# Residue replacements in a nanobody against glutathione S-transferase

The target was glutathione S-transferase from Actinomycetes.

Target sequence: MILHICPRDAWDPSAASYEGDTLATEGFIHCSPPDWVHVPATARFRGRTDLLVLEIDPALVDVPVVWEDGVPPSPDGRQFPHIYGPLPVSAVMTVSPYPPREDGSFPPLG

Starting nanobody (each chain numbered sequentially): EVQLVESGGGLVQPGGSLRLSCAASGFTFSFTYMAWYRQAPGKGRELVAGISSSGSTYYADSVKGRFTISRDNAKNTLYLQMNSLRPEDTAVYYCAAFVKSPYNPLITITYWGQGTLVTVSS

Computed backbone of the complex, before any changes:
């Protein structure tokens, strides 16, 4: 399983596919492993209360999933899964709220 | 050695057409997901169009209806037909190949061509 974070208003379960805000501007959809998703969540979305976590089965994704450096690259060389195309909604197994802690950081999920 | 060589870029007026080609070698082209990306100055690379080994296609909303991606597996060549060109289509266009490792099919390696410049200007 790989995870993607998006605002609630960006998710439409009735659509055929999901693109997010970065596919057009960066060329891929940002994802994270479950044990590290809280790091980019805290860095990019600190304090946001409207986030969802999409749990994605990469075997059901019909566009490339590439494990590579994050944006920005992690100092320890940790790699992240990037989806190079639209995400089929049928590849999303679970959608859950992802609330922050009181200090605005996000808890680990893995 | 994987090689991707783009051609067909140039200067064209708004409303004009260009056809880009990407000659591929060094991998099994017919099994490989291929895509066109573009990068305008000061911007990140954006996905323009993609095509799977089975021929399924994707287009960015900004080009849908105007651009057509296609592949010729016999010639190991990827194409992008660009019609109704606009000034905002001005960019360097890159061919990309997403090649699965022969040793571990869960690993995908991304290869990029050198790019071909498309300028749309009055």
């Amino acid at each position: 399983m790989i995870l993607h974070i998006c605002p609630r208003d960006a998710w439409d379960p009735s659509a055929a596919s999901y693109e997010g805000d970065t596919l057009a501007t960066e060329g891929f959809i940002h994802c994270s492993p479950p044990d590290w998703v809280h790091v980019p969540a805290t860095a990019r979305f600190r304090g946001r209360t409207d986030l969802l976590v999409l749990e994605i089965d990469p075997a059901l994704v019909d566009v490339p999933v590439v494990w590579e450096d994050g944006v920005p690259p992690s100092p320890d060389g940790r790699q992240f899964p990037h989806i190079y195309g639209p995400l089929p909604v049928s590849a999303v197994m679970t959608v859950s709220p992802y609330p922050p802690r009181e200090d605005g950081s996000f808890p680990p999920l893995g | 050695e994987v090689q991707l060589v783009e051609s067909g870029g140039g200067l064209v007026q708004p409303g004009g057409s260009l056809r880009l080609s990407c000659a591929a070698s060094g991998f099994t082209f017919s099994f490989t997901y291929m895509a066109w990306y573009r990068q305008a100055p000061g911007k990140g690379r954006e996905l323009v169009a993609g095509i799977s080994s089975s021929g399924s296609t994707y287009y960015a909303d900004s080009v849908k209806g105007r651009f057509t991606i296609s592949r010729d597996n016999a010639k190991n060549t990827l194409y992008l037909q660009m019609n109704s060109l606009r000034p905002e289509d001005t960019a360097v266009y890159y061919c990309a190949a997403f090649v699965k490792s022969p040793y571990n099919p869960l690993i995908t390696i991304t290869y990029w061509g050198q790019g071909t410049l498309v300028t749309v200007s009055s």

All structures and binding outcomes here were predicted by computer, not measured.

## Leucine in place of Phe98

The first round put leucine in place of the binder's Phe98, a CDR3 residue that rested against target Pro64, Val66 and Tyr84. The replacement was predicted to hurt binding. The variant could not be placed reliably on the target, but leucine probably covered this nonpolar patch less fully than a flat aromatic ring.

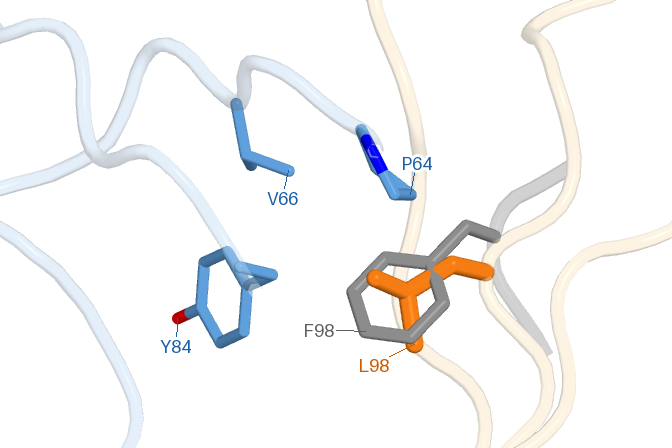
Leucine (orange) in place of the binder's Phe98 (gray), with target Pro64, Val66 and Tyr84 (blue). Each close-up shows one of several predicted models, with close polar atoms joined by dashes; the text follows the consensus of the predictions, so the two can differ.

## Valine in place of Tyr33

Valine was tried in place of Tyr33, which reached from CDR1 to target Val63 and Pro64. Modelled binding dropped sharply relative to the parent sequence. No dependable complex emerged, although the short, branched side chain may have been unable to span the same distance.

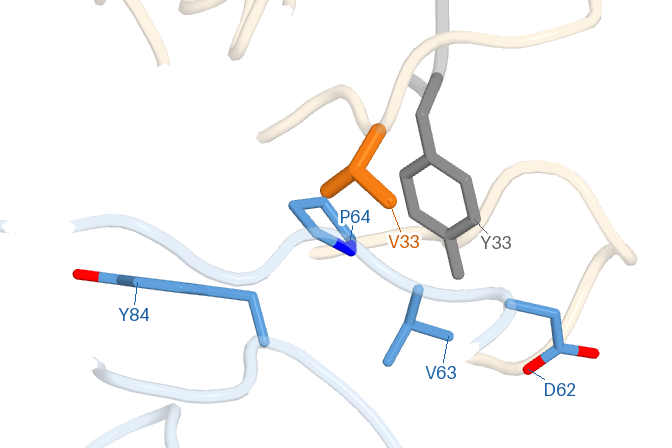
Valine in place of Tyr33, near target Asp62, Val63, Pro64 and Tyr84.

## Phenylalanine in place of Tyr33, tyrosine in place of Thr108

This round combined phenylalanine in place of Tyr33, which touched target Val63 and Pro64, with tyrosine in place of CDR3's Thr108, which touched target Val66. The variant was expected to bind more weakly than the parent sequence. Its contacts were uncertain, and either the lost hydroxyl at position 33 or the added bulk at 108 could have been responsible.

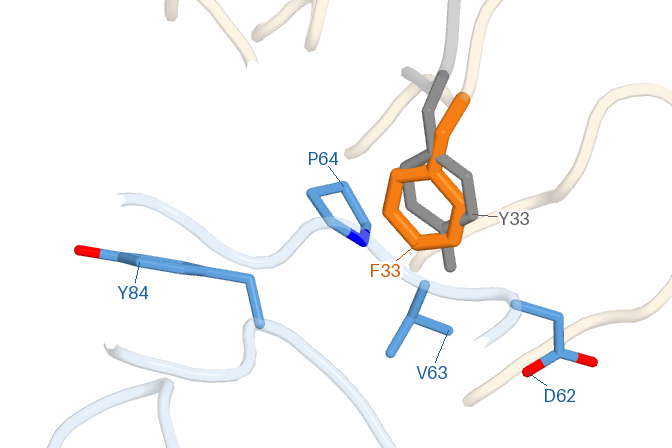
Phenylalanine in place of Tyr33, near target Asp62, Val63, Pro64 and Tyr84.

## Isoleucine in place of Thr110

Isoleucine went in place of Thr110, a CDR3 residue that only grazed target Val66. The replacement was computed to be favorable for binding, and the variant became the parent sequence. Ile110 lay against both Val66 and Tyr84 of the target, suggesting that a larger, wholly nonpolar side chain suited this hydrophobic surface better than threonine.

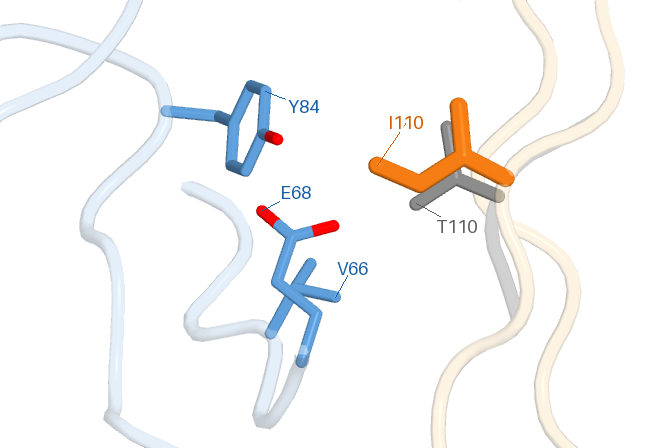
Isoleucine in place of Thr110, near target Val66, Glu68 and Tyr84.

## Phenylalanine in place of Tyr33, leucine in place of Phe98

Phenylalanine in place of Tyr33 was paired with leucine in place of Phe98. Between them, the original rings covered target Val63, Pro64, Val66 and Tyr84. The pair was predicted to hurt binding severely, and gave no trustworthy structure. Leucine alone had cost less in an earlier parent sequence, which hinted that the Tyr33 hydroxyl mattered without isolating its effect.

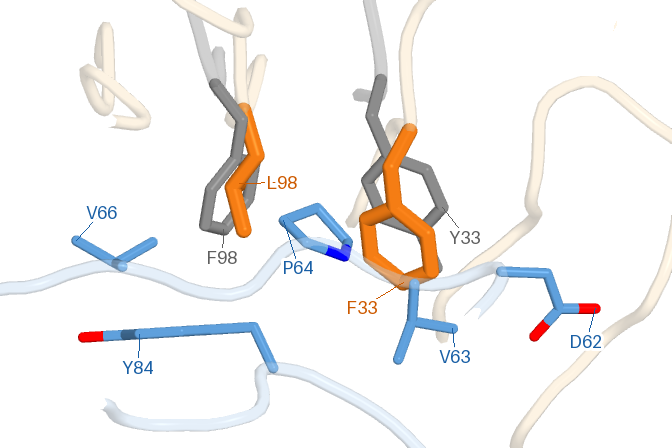
Phenylalanine in place of Tyr33 and leucine in place of Phe98, near target Val63, Pro64, Val66 and Tyr84.

## Proline in place of Phe98

Proline was tried in place of Phe98, the ring against target Pro64, Val66 and Tyr84. Binding fell steeply in the model, and the variant's position was unclear. Proline removes the aromatic surface and a backbone hydrogen-bond donor, so it may have both emptied the site and distorted the base of CDR3.

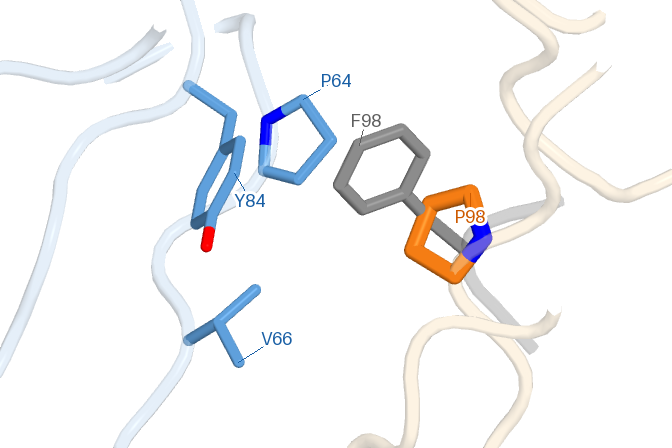
Proline in place of Phe98, overlaid on the parent's pose, with target Pro64, Val66 and Tyr84.

## Methionine in place of Tyr58, asparagine in place of Ile110

Methionine went in place of CDR2's Tyr58, which contacted target Glu19 and Pro86, and asparagine in place of Ile110, which contacted target Val66 and Tyr84. Weaker binding than the parent sequence was predicted, with no reliable geometry. A polar amide plausibly suited the hydrophobic patch poorly, but its effect could not be separated from the loss of the ring at 58.

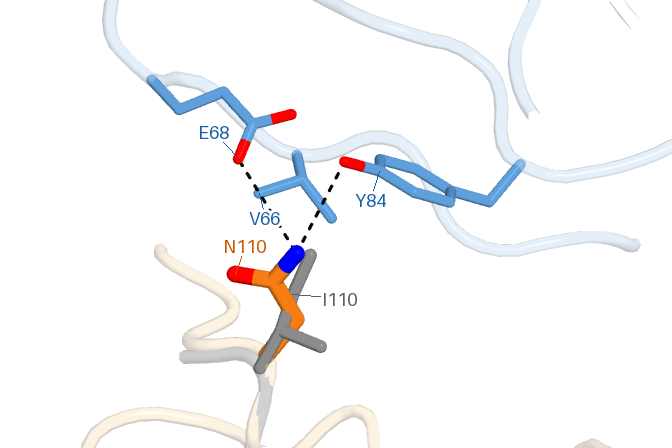
Asparagine in place of Ile110, near target Val66, Glu68 and Tyr84.

## Arginine in place of Tyr33, asparagine in place of Tyr58

Arginine in place of Tyr33 accompanied asparagine in place of Tyr58. The first tyrosine had met target Val63 and Pro64, the second target Glu19 and Pro86. The combination was computed to be highly unfavorable for binding. Its contacts were unresolved, but exchanging both rings for polar groups probably sacrificed nonpolar packing.

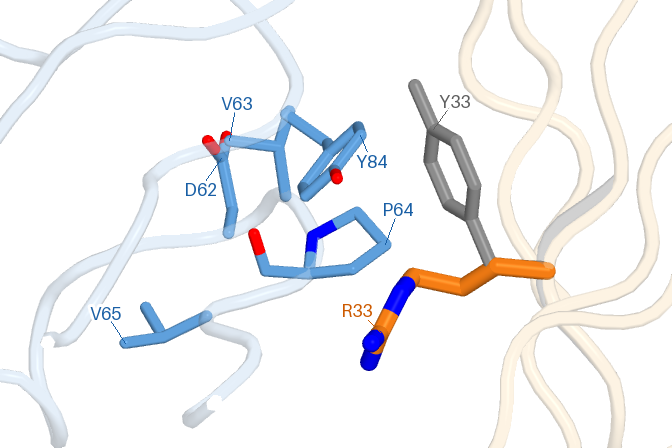
Arginine in place of Tyr33, overlaid on the parent's pose, with target Asp62 through Val65 and Tyr84.

## Leucine in place of Tyr58

This round examined leucine in place of Tyr58, which lay against target Glu19 and Pro86. It hurt predicted binding. Leu58 still touched target Pro86 and picked up target Val63, but no longer reached Glu19. The new hydrophobic contact apparently did not make up for tyrosine's length and polar tip.

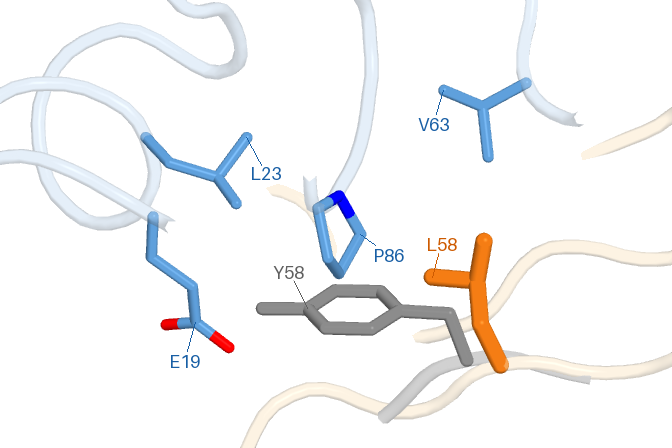
Leucine in place of Tyr58, near target Glu19, Leu23, Val63 and Pro86.

## Isoleucine in place of Phe98

Isoleucine was tried in place of Phe98, beside target Pro64, Val66 and Tyr84. Modelled binding dropped far below that of the parent sequence, and no credible arrangement was found. As with leucine, hydrophobic character alone seemed insufficient without the ring's shape.

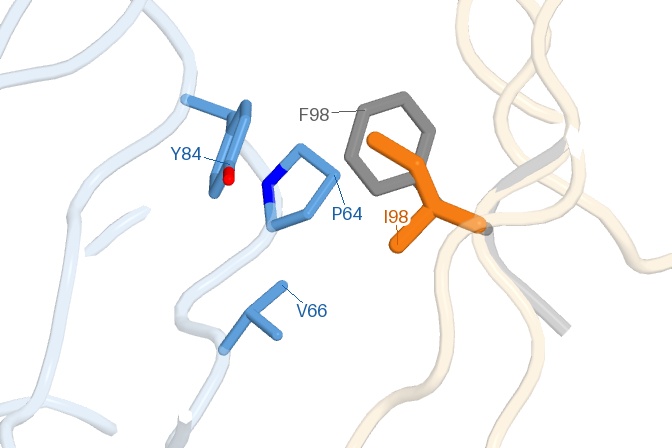
Isoleucine in place of Phe98, overlaid on the parent's pose, with target Pro64, Val66 and Tyr84.

## Histidine in place of Tyr58, lysine in place of Phe98

Histidine went in place of Tyr58, next to target Glu19 and Pro86, and lysine in place of Phe98, next to target Pro64, Val66 and Tyr84. The variant was expected to bind much more weakly than the parent sequence. Burying lysine's charge was a plausible cause, though the structure was uncertain and histidine may have contributed.

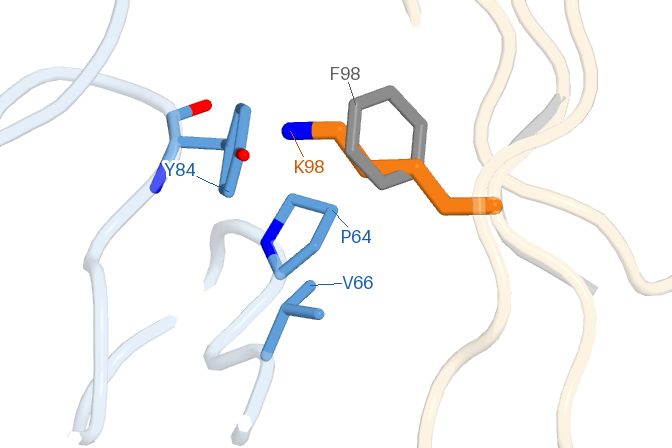
Lysine in place of Phe98, overlaid on the parent's pose, with target Pro64, Val66 and Tyr84.

## Glutamate in place of Tyr33

Glutamate was put in place of Tyr33, which leaned on target Val63 and Pro64. The replacement was predicted to be strongly unfavorable for binding. No firm contacts could be assigned, but a carboxylate probably matched these nonpolar residues poorly and may have been repelled by the target's nearby Asp62.

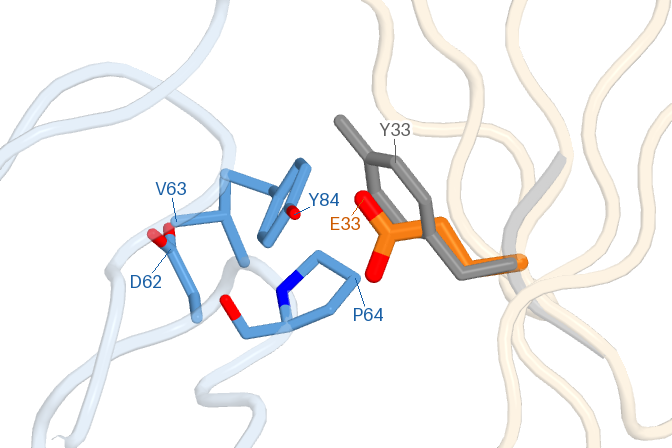
Glutamate in place of Tyr33, overlaid on the parent's pose, with target Asp62, Val63, Pro64 and Tyr84.

## Asparagine in place of Tyr58, tyrosine in place of Phe98

This round joined asparagine in place of Tyr58, which touched target Glu19 and Pro86, with tyrosine in place of Phe98, which touched target Pro64, Val66 and Tyr84. Together they greatly hurt computed binding and left the complex ill defined. The shorter side chain at 58, the extra hydroxyl at 98, or both may have been the cause.

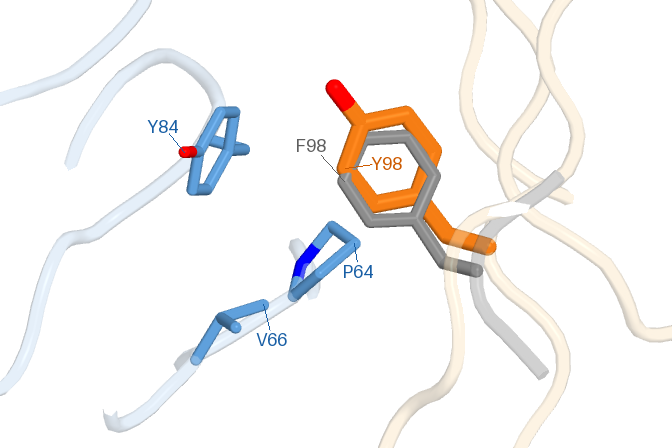
Tyrosine in place of Phe98, near target Pro64, Val66 and Tyr84.

## Glycine in place of Phe98

Glycine was tried in place of Phe98, the partner of target Pro64, Val66 and Tyr84. Binding fell markedly according to the model, which settled on no convincing placement. Removing the side chain likely left a cavity and loosened the backbone.

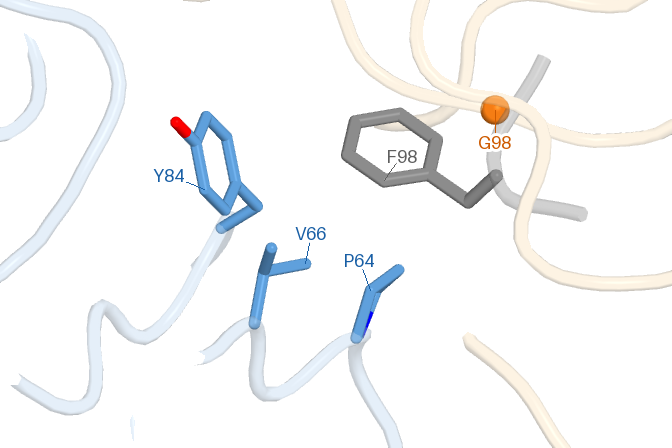
Glycine in place of Phe98, near target Pro64, Val66 and Tyr84.

## Serine in place of Tyr58, glutamine in place of Ile110

Serine went in place of Tyr58, which met target Glu19 and Pro86, and glutamine in place of Ile110, which met target Val66 and Tyr84. Far weaker binding than the parent sequence was predicted. The new contacts were unclear, and either polar replacement could have given up useful packing.

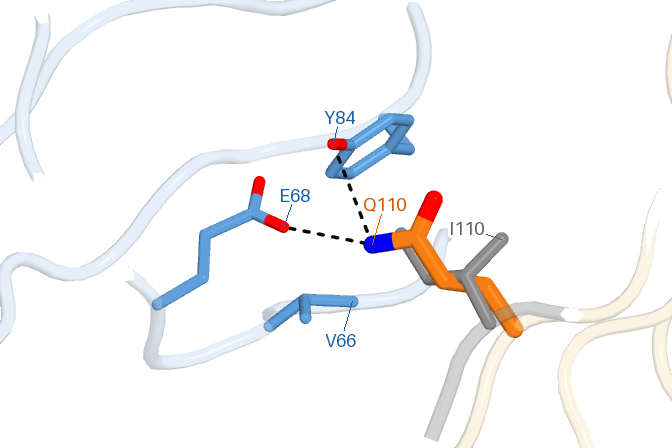
Glutamine in place of Ile110, near target Val66, Glu68 and Tyr84.

## Valine in place of Phe98

Valine was put in place of Phe98, which covered target Pro64, Val66 and Tyr84. The replacement was modelled as very unfavorable for binding. No reliable structure resulted, but valine was presumably too small to bridge these residues.

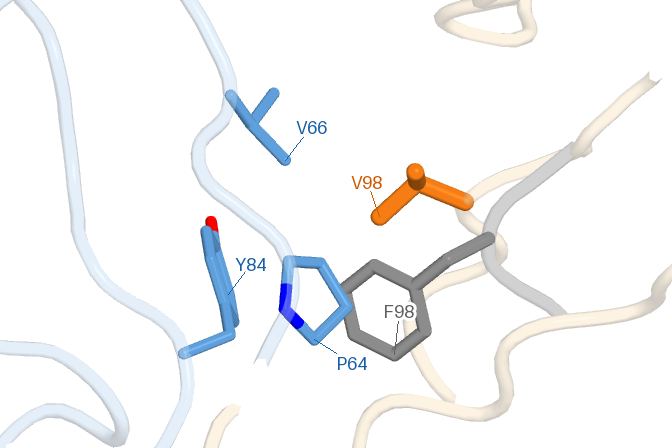
Valine in place of Phe98, near target Pro64, Val66 and Tyr84.

## Serine in place of Thr108

This round examined serine in place of Thr108, which sat against target Val66. The replacement was predicted to help binding greatly and joined Ile110 in the parent sequence.

Ser108 formed a hydrogen bond between its backbone and that of target Val65, a strand residue. Elsewhere in CDR3, Leu106 gained contact with target Ala59 and Ile107 with target Trp67. Because the bond did not involve the serine side chain, the benefit was probably indirect: removing threonine's branching methyl group may have let the loop settle along the strand.

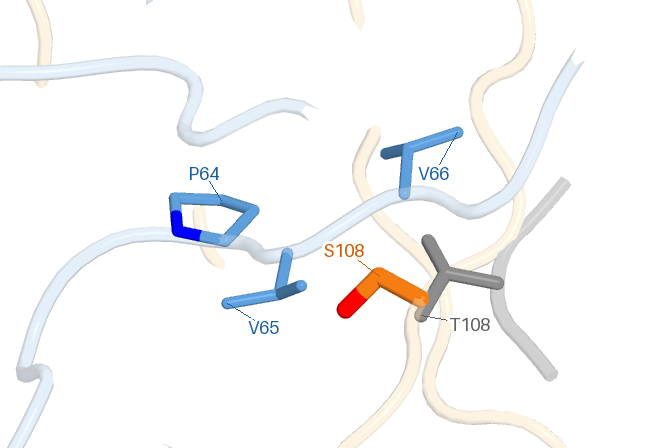
Serine in place of Thr108, near target Pro64, Val65 and Val66.

## Phenylalanine in place of Ile107, proline in place of Ile110

Phenylalanine was tried in place of Ile107, which touched target Trp67, along with proline in place of Ile110, which touched target Val66 and Tyr84. Modelled binding rose, and both replacements were carried forward.

Phe107 spread across target Pro58, Val65 and Trp67, while Pro110 retained only target Val66. The binder's framework Arg45 also recovered a backbone hydrogen bond to target Gly27 seen in the starting design. The broader ring may have improved packing and proline may have stiffened the loop, but neither was tested alone.

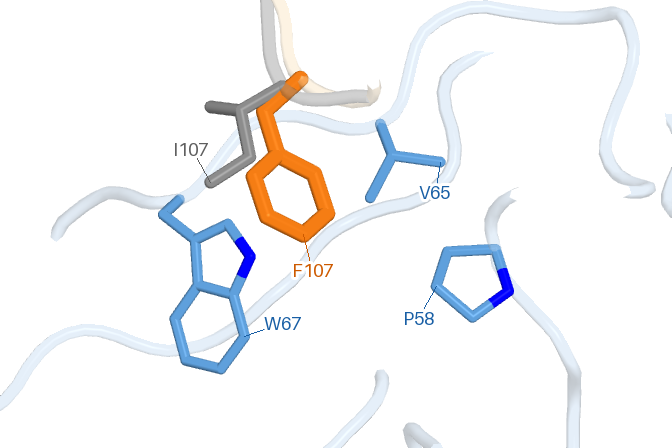
Phenylalanine in place of Ile107, near target Pro58, Val65 and Trp67.

## Tyrosine in place of Phe98

Tyrosine alone went in place of Phe98, which still contacted target Pro64, Val66 and Tyr84. The variant was expected to bind far more weakly than the parent sequence. Tyr98 kept the same partners, but the binder's Tyr58 lost both its hydrogen bond and its packing with target Glu19. Accommodating the added hydroxyl may have shifted the nanobody enough to disturb CDR2.

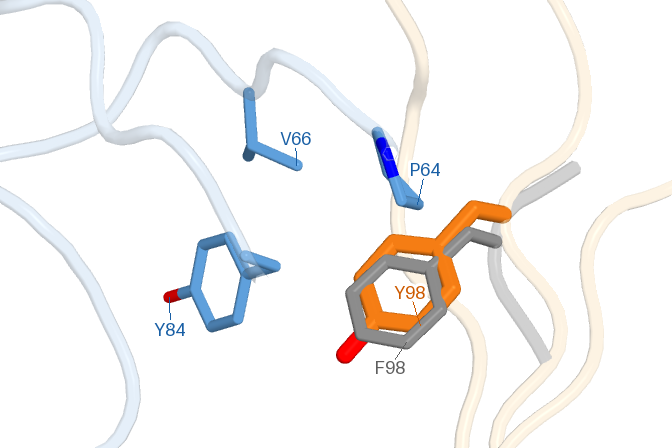
Tyrosine in place of Phe98, near target Pro64, Val66 and Tyr84.

## The resulting design and the target's preferences

The best design overall carried phenylalanine in place of Ile107, serine in place of Thr108 and proline in place of Thr110. Its predicted binding was far better than that of the start, with moderate confidence in the modelled interface.

Final sequence: EVQLVESGGGLVQPGGSLRLSCAASGFTFSFTYMAWYRQAPGKGRELVAGISSSGSTYYADSVKGRFTISRDNAKNTLYLQMNSLRPEDTAVYYCAAFVKSPYNPLFSIPYWGQGTLVTVSS

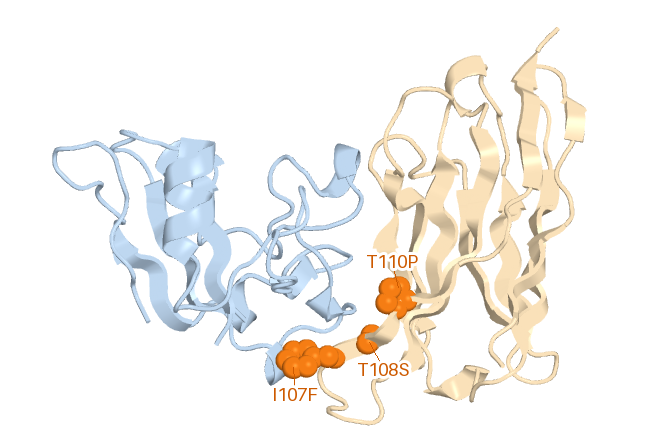
The whole final complex, with the target pale blue, the binder pale orange and side chains that differ from the start as orange spheres.

The predictions favored a binder that covered the target's largely nonpolar stretch from Val63 to Trp67, together with Tyr84. At binder position 98 they favored phenylalanine over every alternative tried, even tyrosine. They preferred tyrosine at 33, against target Val63 and Pro64, and at 58, where it could touch target Pro86 and hydrogen-bond to target Glu19. Framework contacts went untested: Tyr37 and Arg45 with target Gly27, Leu47 with target Leu23, and Trp112 with target Tyr84.

Further along CDR3, the predictions favored a small serine at 108, its backbone paired with target Val65, flanked by nonpolar residues at 106, 107 and 110. They disfavored aliphatic or charged replacements for the aromatic residues at 33, 58 and 98 and, on the weaker evidence of paired replacements, a bulky ring at 108 or a polar amide at 110.